The target is an aminomethyltransferase folate-binding domain-containing protein from Cellvibrio.

Target sequence: MPNPDLSTMTYLATLTNKQLLLVKGPDAGKFLQGQVTCDVKELNEPVTRLGAQCNPKGRILLSFRALQMNNETIALRLPASMMESAQKTLGKYIVFSKAKLQDGGNDFALFGLFGDSAATVASTFFQQLPTTYEGWIEKDGSYLIQLAANRFECWVATATVDSFLDAIEKKTQKVIADEWQLLDIAAGIGEVYPESYELFTPQELNYQLVNGINFRKGCYTGQEIVARLHYRGKLKRHMYRFEYKNDQIPPPGTTIINSLSGQNAGTVVMAALNQQGKIELLASLLDEQIDQAKVESATEKLSQLSLPYAIPTAEEATQ

Starting minibinder: GDIIMDIYRLLVKLEDDDFEKEFSKIMRAMPDPDDEYDFENEKLTEEAEQALQSLYNRLKKKAQ

Computed backbone of the complex, before any changes:
């Protein structure tokens, strides 16, 4: 099938695989600041931040994009499959704070808007656009977050979903959530799922390269490991983007091996099927193994694709 | 104590780029650990320990 003219196409994905966890109360910011890798104080500006909650050994429990809705409400957008884990791992410590956790699924519907006219289409409902990447604007309780020049994430208040869809639906082509997942893969934004709970450090998912760690904030759980990895500068594992042909999408946590030696090389972070019938994935693996990497059960080696940021070698990571 | 984390916390408080660069150089010169992420059992060389102690003392004075 010939591809449509992508210069005029704008796409809408319903993000049923994502969910908001709301942290509500006067202590919401203070509580999260001691739990997460990003600086929650930065959320006082109209910006979002990628971040993670870690265990004391610096392994990720939750990965998210955070937005402060008001002085007493911070939203964490994370995989919908992680909602139970998130309520458990944050819930056992929040009981001593003037804050509560709330599942935001009844309050918001989440959409992805992307393509060459995405900004114009977004303006038909939101009227304004964010002024920075990772920035947001709010209209009538709904949020528009800019992730790239023509890529937006919309958190639409449940009461306004019909108005939102009336404004933009006929100007878009509906696509499945995998198309949005492919954009996160292409952007090199890794997430943690139940299968990869406690499996990765933030640096093994390149969070130091995507503004997912603030190295100059006060104490948070797991910071000792995250800081030591930063100052040693000798990271041997990074997250890389690949494609290969396969009938099955490998789940998070799937083993990657060196195709010549059979040795363990790393782990699948996330994957999605594209419209050309290939699997695109992010995998955390040894830098020295990227040219020989394959998913353990597959016959075809992984073919490396580019990321929009440089991955420094150990020598290049020196100041 | 953990002198490495004591230094780190002082660097966060003081925001002094020259001390931070010195800390990074000391940390990067250390041998790789046997387990990539086993910092609890990391053995400091005598040279690293002396350099870290000197840095810590200077940072502690500046934080006064």
């Amino acid at each position: 099938m010939p591809n449509p003219d992508l210069s005029t196409m704008t796409y809408l994905a319903t993000l049923t695989n994502k969910q908001l966890l709301l942290v509500k109360g006067p202590d919401a910011g203070k509580f999260l600041q001691g739990q997460v890798t990003c600086d929650v104080k930065e959320l006082n500006e109209p910006v979002t931040r990628l971040g993670a909650q870690c265990n004391p050994k610096g392994r990720i429990l939750l990965s998210f994009r955070a937005l402060q809705m008001n002085n007493e409400t911070i939203a964490l957008r994370l995989p919908a499959s992680m909602m139970e884990s998130a309520q458990k791992t944050l819930g056992k410590y929040i009981v001593f704070s003037k804050a509560k956790l709330q599942d935001g699924g009844n309050d918001f519907a989440l959409f992805g808007l992307f393509g060459d006219s995405a900004a114009t289409v977004a303006s038909t409902f939101f009227q304004q656009l964010p002024t920075t990447y990772e920035g947001w604007i709010e209209k009538d309780g709904s949020y528009l977050i800019q992730l790239a020049a023509n890529r937006f994430e919309c958190w639409v208040a449940t009461a306004t979903v019909d108005s939102f869809l009336d404004a933009i639906e006929k100007k878009t082509q509906k696509v499945i959530a995998d198309e949005w997942q492919l954009l996160d893969i292409a952007a090199g934004i890794g997430e943690v799922y139940p299968e990869s709970y406690e499996l990765f450090t933030p640096q093994e998912l390149n969070y130091q390269l995507v503004n997912g760690i603030n190295f100059r904030k006060g104490c948070y759980t797991g910071q000792e490991i995250v800081a030591r990895l930063h100052y040693r500068g000798k990271l041997k594992r990074h997250m890389y983007r690949f494609e290969y042909k396969n009938d099955q999408i490998p789940p998070p946590g799937t083993t990657i091996i060196n195709s010549l030696s059979g040795q363990n090389a790393g782990t699948v972070v996330m994957a999605a099927l594209n419209q050309q019938g290939k699997i695109e994935l992010l995998a955390s693996l040894l830098d020295e193994q990227i040219d020989q990497a394959k998913v353990e059960s597959a016959t075809e080696k992984l073919s490396q694709l580019s990321l929009p940021y440089a991955i420094p070698t150990a020598e290049e990571a020196t100041q | 104590g953990d002198i490495i984390m004591d230094i780190y916390r002082l660097l966060v408080k003081l925001e002094d780029d020259d001390f931070e660069k010195e800390f990074s150089k000391i940390m990067r010169a250390m041998p790789d650990p046997d387990d990539e992420y086993d910092f609890e059992n990391e053995k400091l060389t005598e040279e690293a320990e002396q350099a870290l102690q000197s840095l810590y003392n200077r940072l502690k004075k500046k934080a006064q």

All structures and binding outcomes here are computed predictions, not experimental measurements.

## Trial 1: Y37I+E42Q

In the starting design, our first baseline, binder loop residue Tyr37 hydrogen-bonds to target Glu204 and rests against Leu229. The binder's Glu42 forms salt bridges with target Arg228 and Arg232.

Predicted binding under Y37I+E42Q is impaired. Isoleucine touches target Ile225 and Leu229 but cannot make the hydrogen bond, and glutamine gives up both salt bridges. Either loss could be responsible.

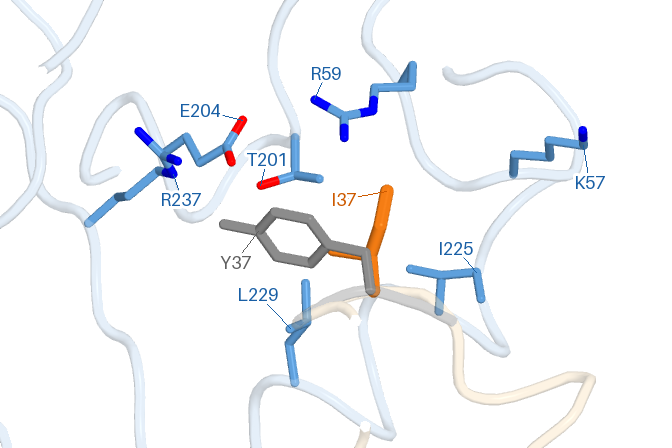
Y37I near target Glu204, Ile225 and Leu229, with the old side chain gray, the new one orange and target residues blue. In every panel, a dashed line is a polar contact in that particular model; the text counts only contacts that most of the models share.

## Trial 2: Y8L+D32L+E42A

Tyr8, in the binder's first helix, hydrogen-bonds to target Gln223 and the Phe215 backbone while touching Ala227 and Tyr231. In the binder's loop, Asp32 pairs with target Lys236, and Glu42 with the two arginines.

Following Y8L+D32L+E42A, the target is expected to be bound far more weakly than by the baseline. No reliable binding pose emerges. Removing a hydroxyl and two acids probably costs too many polar contacts at once.

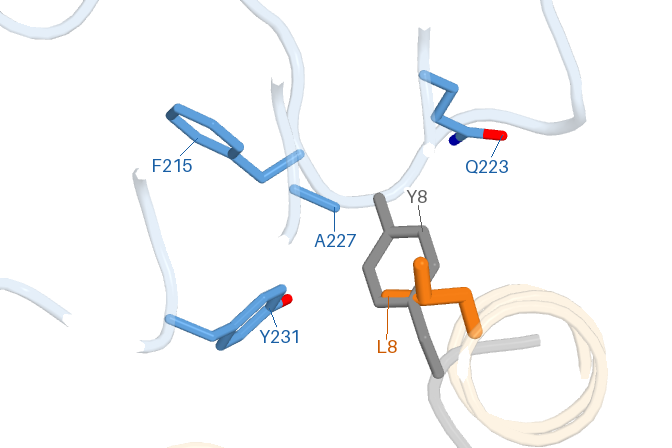
Y8L beside target Phe215, Gln223, Ala227 and Tyr231.

## Trial 3: F23L+M27W

Phe23 and Met27, in the binder's second helix, both lean on target Tyr231, and the methionine also meets Arg232.

F23L+M27W is predicted to be unfavorable for binding. Both replacements still touch Tyr231, and tryptophan reaches target Arg228. That arginine loses its contacts with binder Asp2 and Ile4, however, suggesting that the bulky ring disturbs its neighbors.

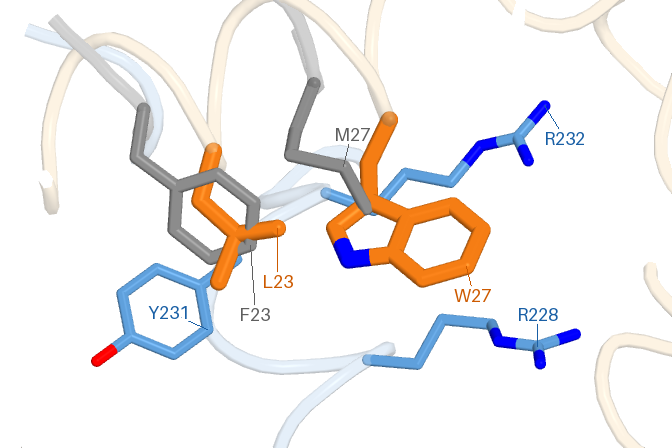
F23L and M27W with target Arg228, Tyr231 and Arg232.

## Trial 4: F23A+M27L+R28L

The same pair changes alongside binder Arg28, which lies against target Arg232 and Thr318 and hydrogen-bonds to the Ala317 backbone.

Against the baseline, this variant loses heavily on predicted affinity and cannot be placed confidently. It plausibly suffers from losing both the ring against target Tyr231 and the arginine's polar reach.

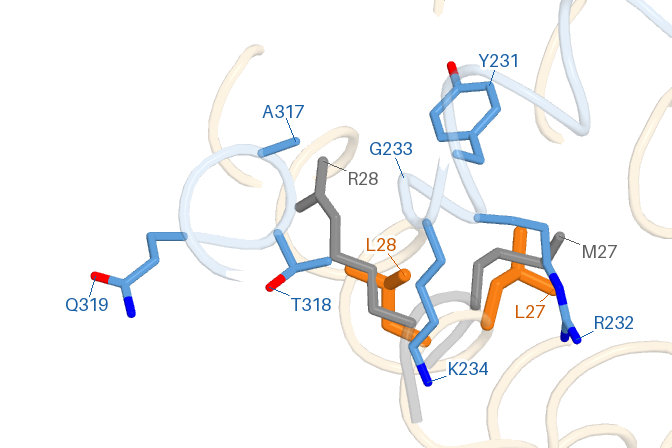
M27L and R28L near target Tyr231, Arg232 and Ala317.

## Trial 5: S24T+Y37D+E49Y

Binder Ser24 grazes target Tyr231, Tyr37 bonds to target Glu204, and Glu49, in the third helix, has no lasting target contact.

Modelled binding under S24T+Y37D+E49Y is impaired. Thr24 and Tyr49 add no contacts, while Asp37 puts a negative charge beside target Glu204. Trading a hydrogen bond and packing for repulsion is the likeliest cause.

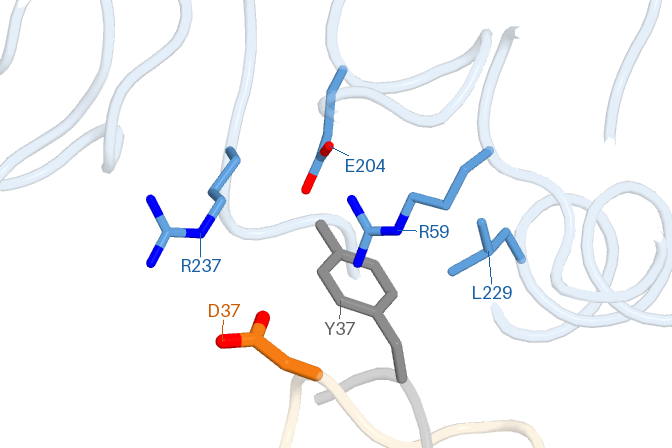
Y37D near target Arg59, Glu204 and Leu229.

## Trial 6: E15Q

Glu15 sits in the loop between the binder's first two helices, without a steady partner on the target.

Following E15Q, the target is expected to be bound more tightly, and this becomes the baseline. Gln15 lies against target Arg216 and hydrogen-bonds to its backbone. An amide can donate a hydrogen bond where a carboxylate cannot, which may explain the gain.

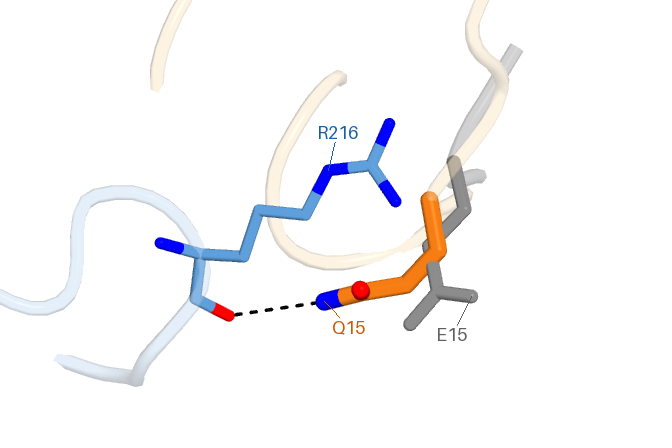
E15Q beside target Arg216.

## Trial 7: S24T+M30L

Binder Ser24 now rests on target Tyr231. Met30, in the binder's long loop, touches target Arg232 and bonds through its backbone to Lys234.

S24T+M30L is computed to favor binding, and both substitutions carry forward. Leu30 stays against Arg232, Thr24 only brushes Tyr231, and binder Glu20 regains a hydrogen bond to that tyrosine, lost in the previous trial. The helix may sit better, though neither substitution can be credited alone.

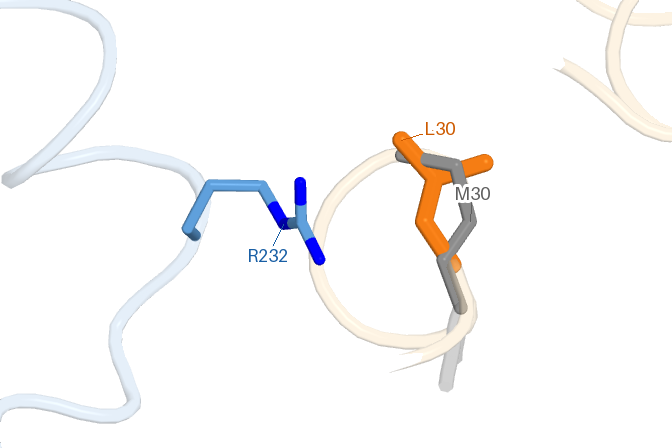
M30L beside target Arg232.

## Trial 8: F23P+E36Y

Binder Phe23 presses on target Tyr231, while Glu36 only skims target Lys236 and Arg237.

The F23P+E36Y variant falls far behind the baseline on predicted affinity, with no dependable pose. Proline is the natural suspect, since it removes the aromatic contact and tends to break helices.

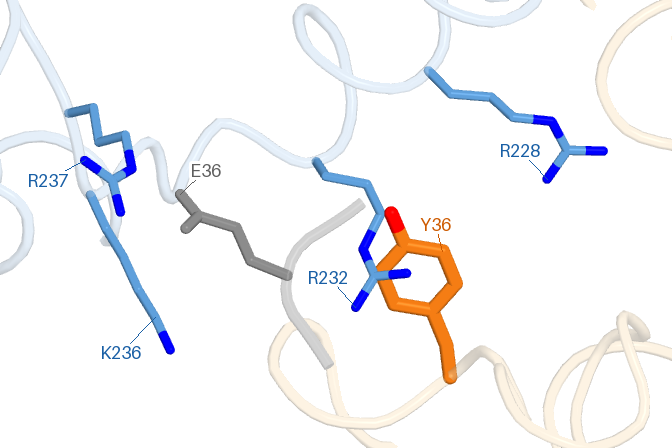
E36Y, laid onto the earlier design's pose, near target Lys236 and Arg237.

## Trial 9: V12I+Q15N

Binder Val12 nestles against target Arg216 and Lys217, and Gln15 holds that arginine's backbone.

Predicted binding under V12I+Q15N is severely impaired. There is no trustworthy pose to explain why such conservative changes cost so much. Asparagine may be too short for the hydrogen bond, or isoleucine may crowd the target's loop.

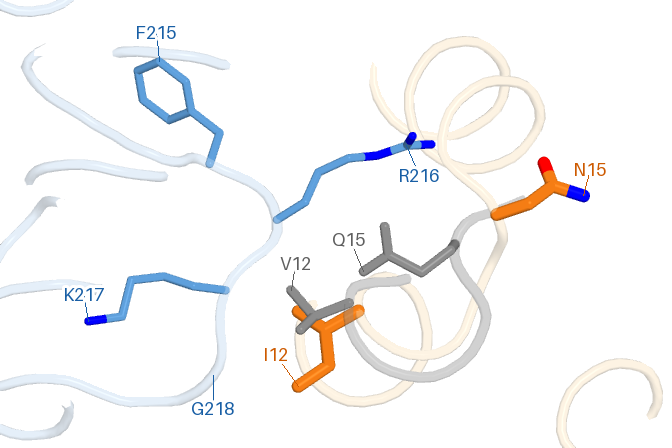
V12I and Q15N, laid onto the earlier design's pose, near target Arg216 and Lys217.

## Trial 10: Q15Y+P33A+F39Q

Gln15, the binder's link to the Arg216 backbone, changes with two other loop residues: Pro33, which grazes target Arg232, and Phe39, which covers target Arg228 and Leu229.

Following these substitutions, the target is expected to be bound about equally well, so the baseline stays. Tyr15 keeps glutamine's contacts, Gln39 shifts to target Ile225, and Ala33 meets target Arg232 and Lys234, bonding backbone to backbone with the lysine. Gains and losses may cancel.

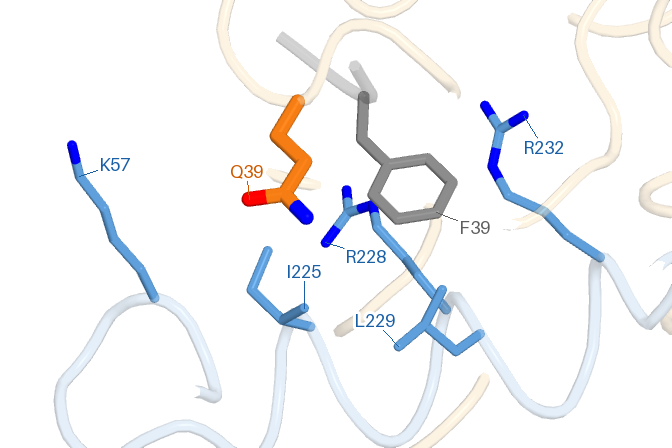
F39Q near target Ile225, Arg228 and Leu229.

## Trial 11: K61E

Lys61, in the binder's third helix, makes no sustained contact with the target.

K61E is neutral for predicted binding and is not kept. Glutamate finds no partner either, so this position is probably too remote for its charge to matter.

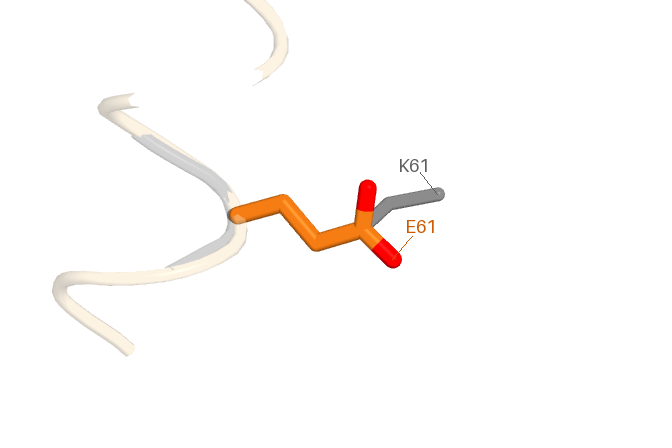
K61E, with no target residue close enough to draw.

## Trial 12: R28K+E36A+F39Y

Binder Arg28 now hydrogen-bonds to the backbones of target His230, Tyr231 and Ala317. Binder Glu36 hardly engages, and Phe39 lies on target Arg228 and Leu229.

Against the baseline, this variant loses on computed affinity. Tyr39 retains the packing and Ala36 has no steady contact, while Lys28 keeps only the bond to Ala317. Lysine probably cannot bridge several backbone carbonyls as arginine's branched tip does.

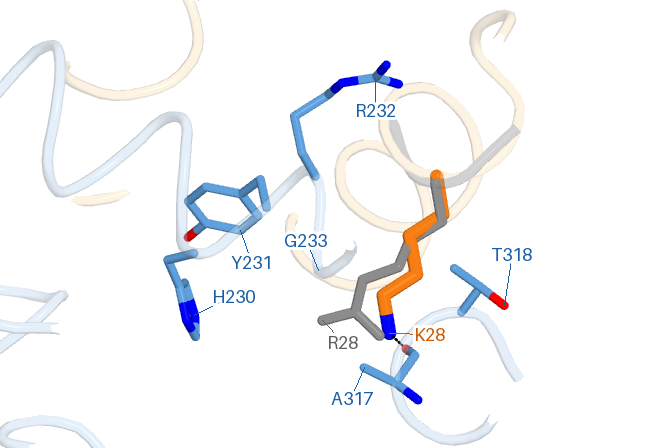
R28K near target His230, Tyr231 and Ala317.

## Trial 13: Q15K

Binder Gln15, which lies along target Arg216 and bonds to its backbone, now changes alone.

Predicted binding under Q15K is preserved, and the baseline keeps glutamine. Lysine loses the packing but makes the hydrogen bond, suggesting that a long donor side chain is what counts.

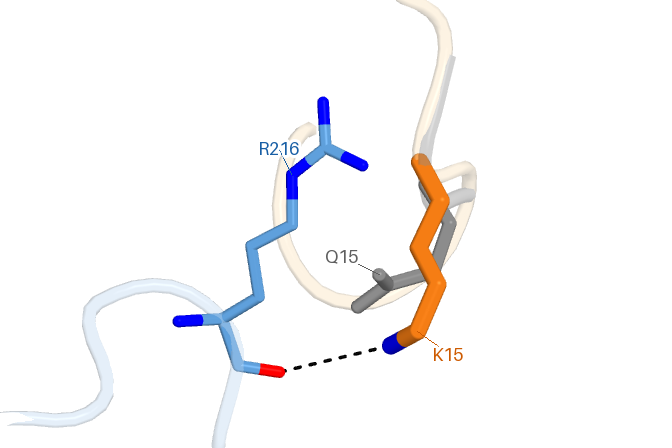
Q15K beside target Arg216.

## Trial 14: P33L+K43E+L52F

Binder Pro33 makes only glancing contact with target Arg232. Binder Lys43, in the loop, and Leu52, in the third helix, have no steady target partners.

Following P33L+K43E+L52F, the target is expected to be bound better, and all three join the baseline. Leu33 settles against Arg232, as does binder Phe39, while Glu43 and Phe52 remain off the interface. Fuller packing around the arginine is a plausible cause, though indirect effects are possible.

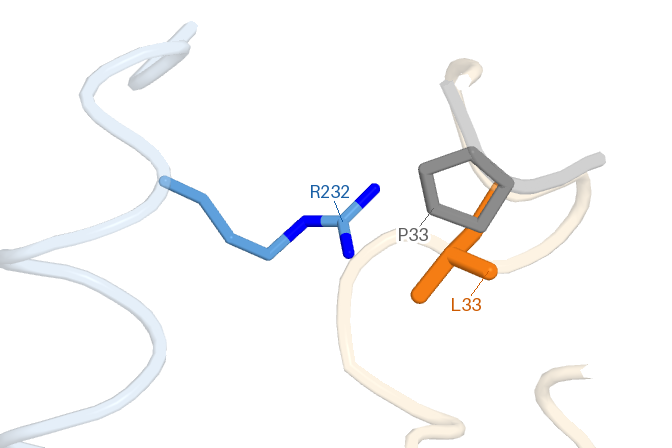
P33L beside target Arg232.

## Trial 15: Q15T+L33N

Binder Gln15 holds target Arg216, and Leu33 rests on target Arg232.

Q15T+L33N is predicted to be strongly unfavorable for binding, leaving no convincing pose. Threonine, like asparagine earlier at position 15, may fall short of the target backbone, while Asn33 gives up a hydrophobic surface.

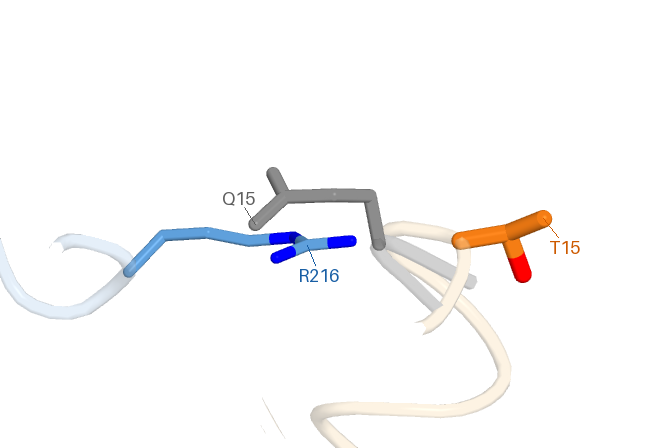
Q15T beside target Arg216.

## Trial 16: I4V+E20D+L33Y

Binder Ile4 touches target Arg228, and Leu33 touches target Arg232. Glu20, in the binder's second helix, links target Arg216 and Tyr231 through a salt bridge and a hydrogen bond.

Against the baseline, this variant wins on predicted affinity and is kept. Val4 and Asp20 preserve their predecessors' contacts. Tyr33 spans target Leu229 and Arg232 and hydrogen-bonds to the Gly233 backbone, while binder Asp35 gains contacts with target Arg59 and Arg237. Tyrosine's ring and hydroxyl may explain the gain, but it is not tested alone.

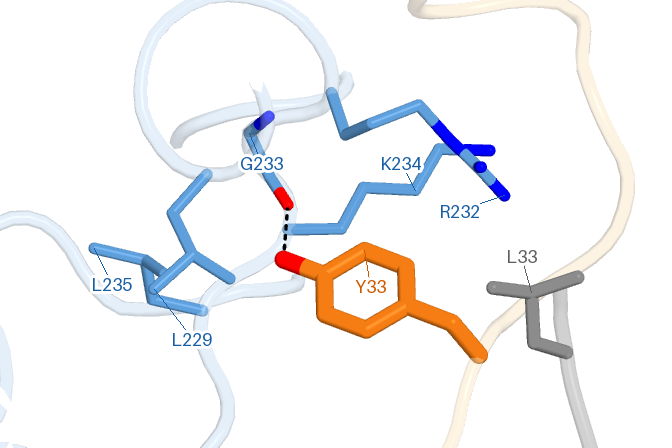
L33Y near target Leu229, Arg232 and Gly233.

## What this target wants

The best design comes from trial 16 and carries I4V+E15Q+E20D+S24T+M30L+P33Y+K43E+L52F. It is predicted to bind far better than the start, with a confidently modelled interface.

Final sequence: GDIVMDIYRLLVKLQDDDFDKEFTKIMRALPDYDDEYDFENEELTEEAEQAFQSLYNRLKKKAQ

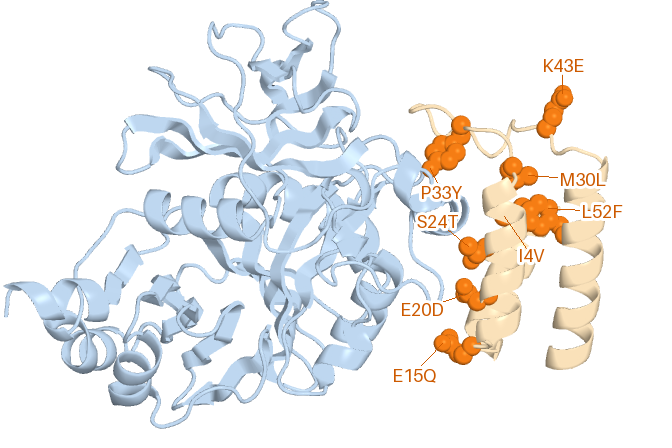
The final complex, with the target pale blue, the binder pale orange and side chains that differ from the start as orange spheres.

The predictions favor a binder that grips both the target's Arg216 loop and its stretch from Gln223 to Lys234. Binder position 15 suits a long hydrogen-bond donor, with glutamine and lysine each supported by a single substitution. Nearby, binder Val12 supplies packing, and acids at 17 and 20 pair with target Arg216.

Evidence elsewhere comes from combined substitutions and is less certain. On the binder, it favors tyrosines at 8, 33 and 37 for packing plus hydrogen bonding, and arginine at 28 for the target backbone. Binder Phe23, Met27 and Leu30 give hydrophobic cover to target Tyr231 and Arg232, and an acid at 42 complements that arginine.

The predictions argue against short side chains at binder position 15, loss of the ring at 23, tryptophan at 27, and an acid at 37 facing target Glu204.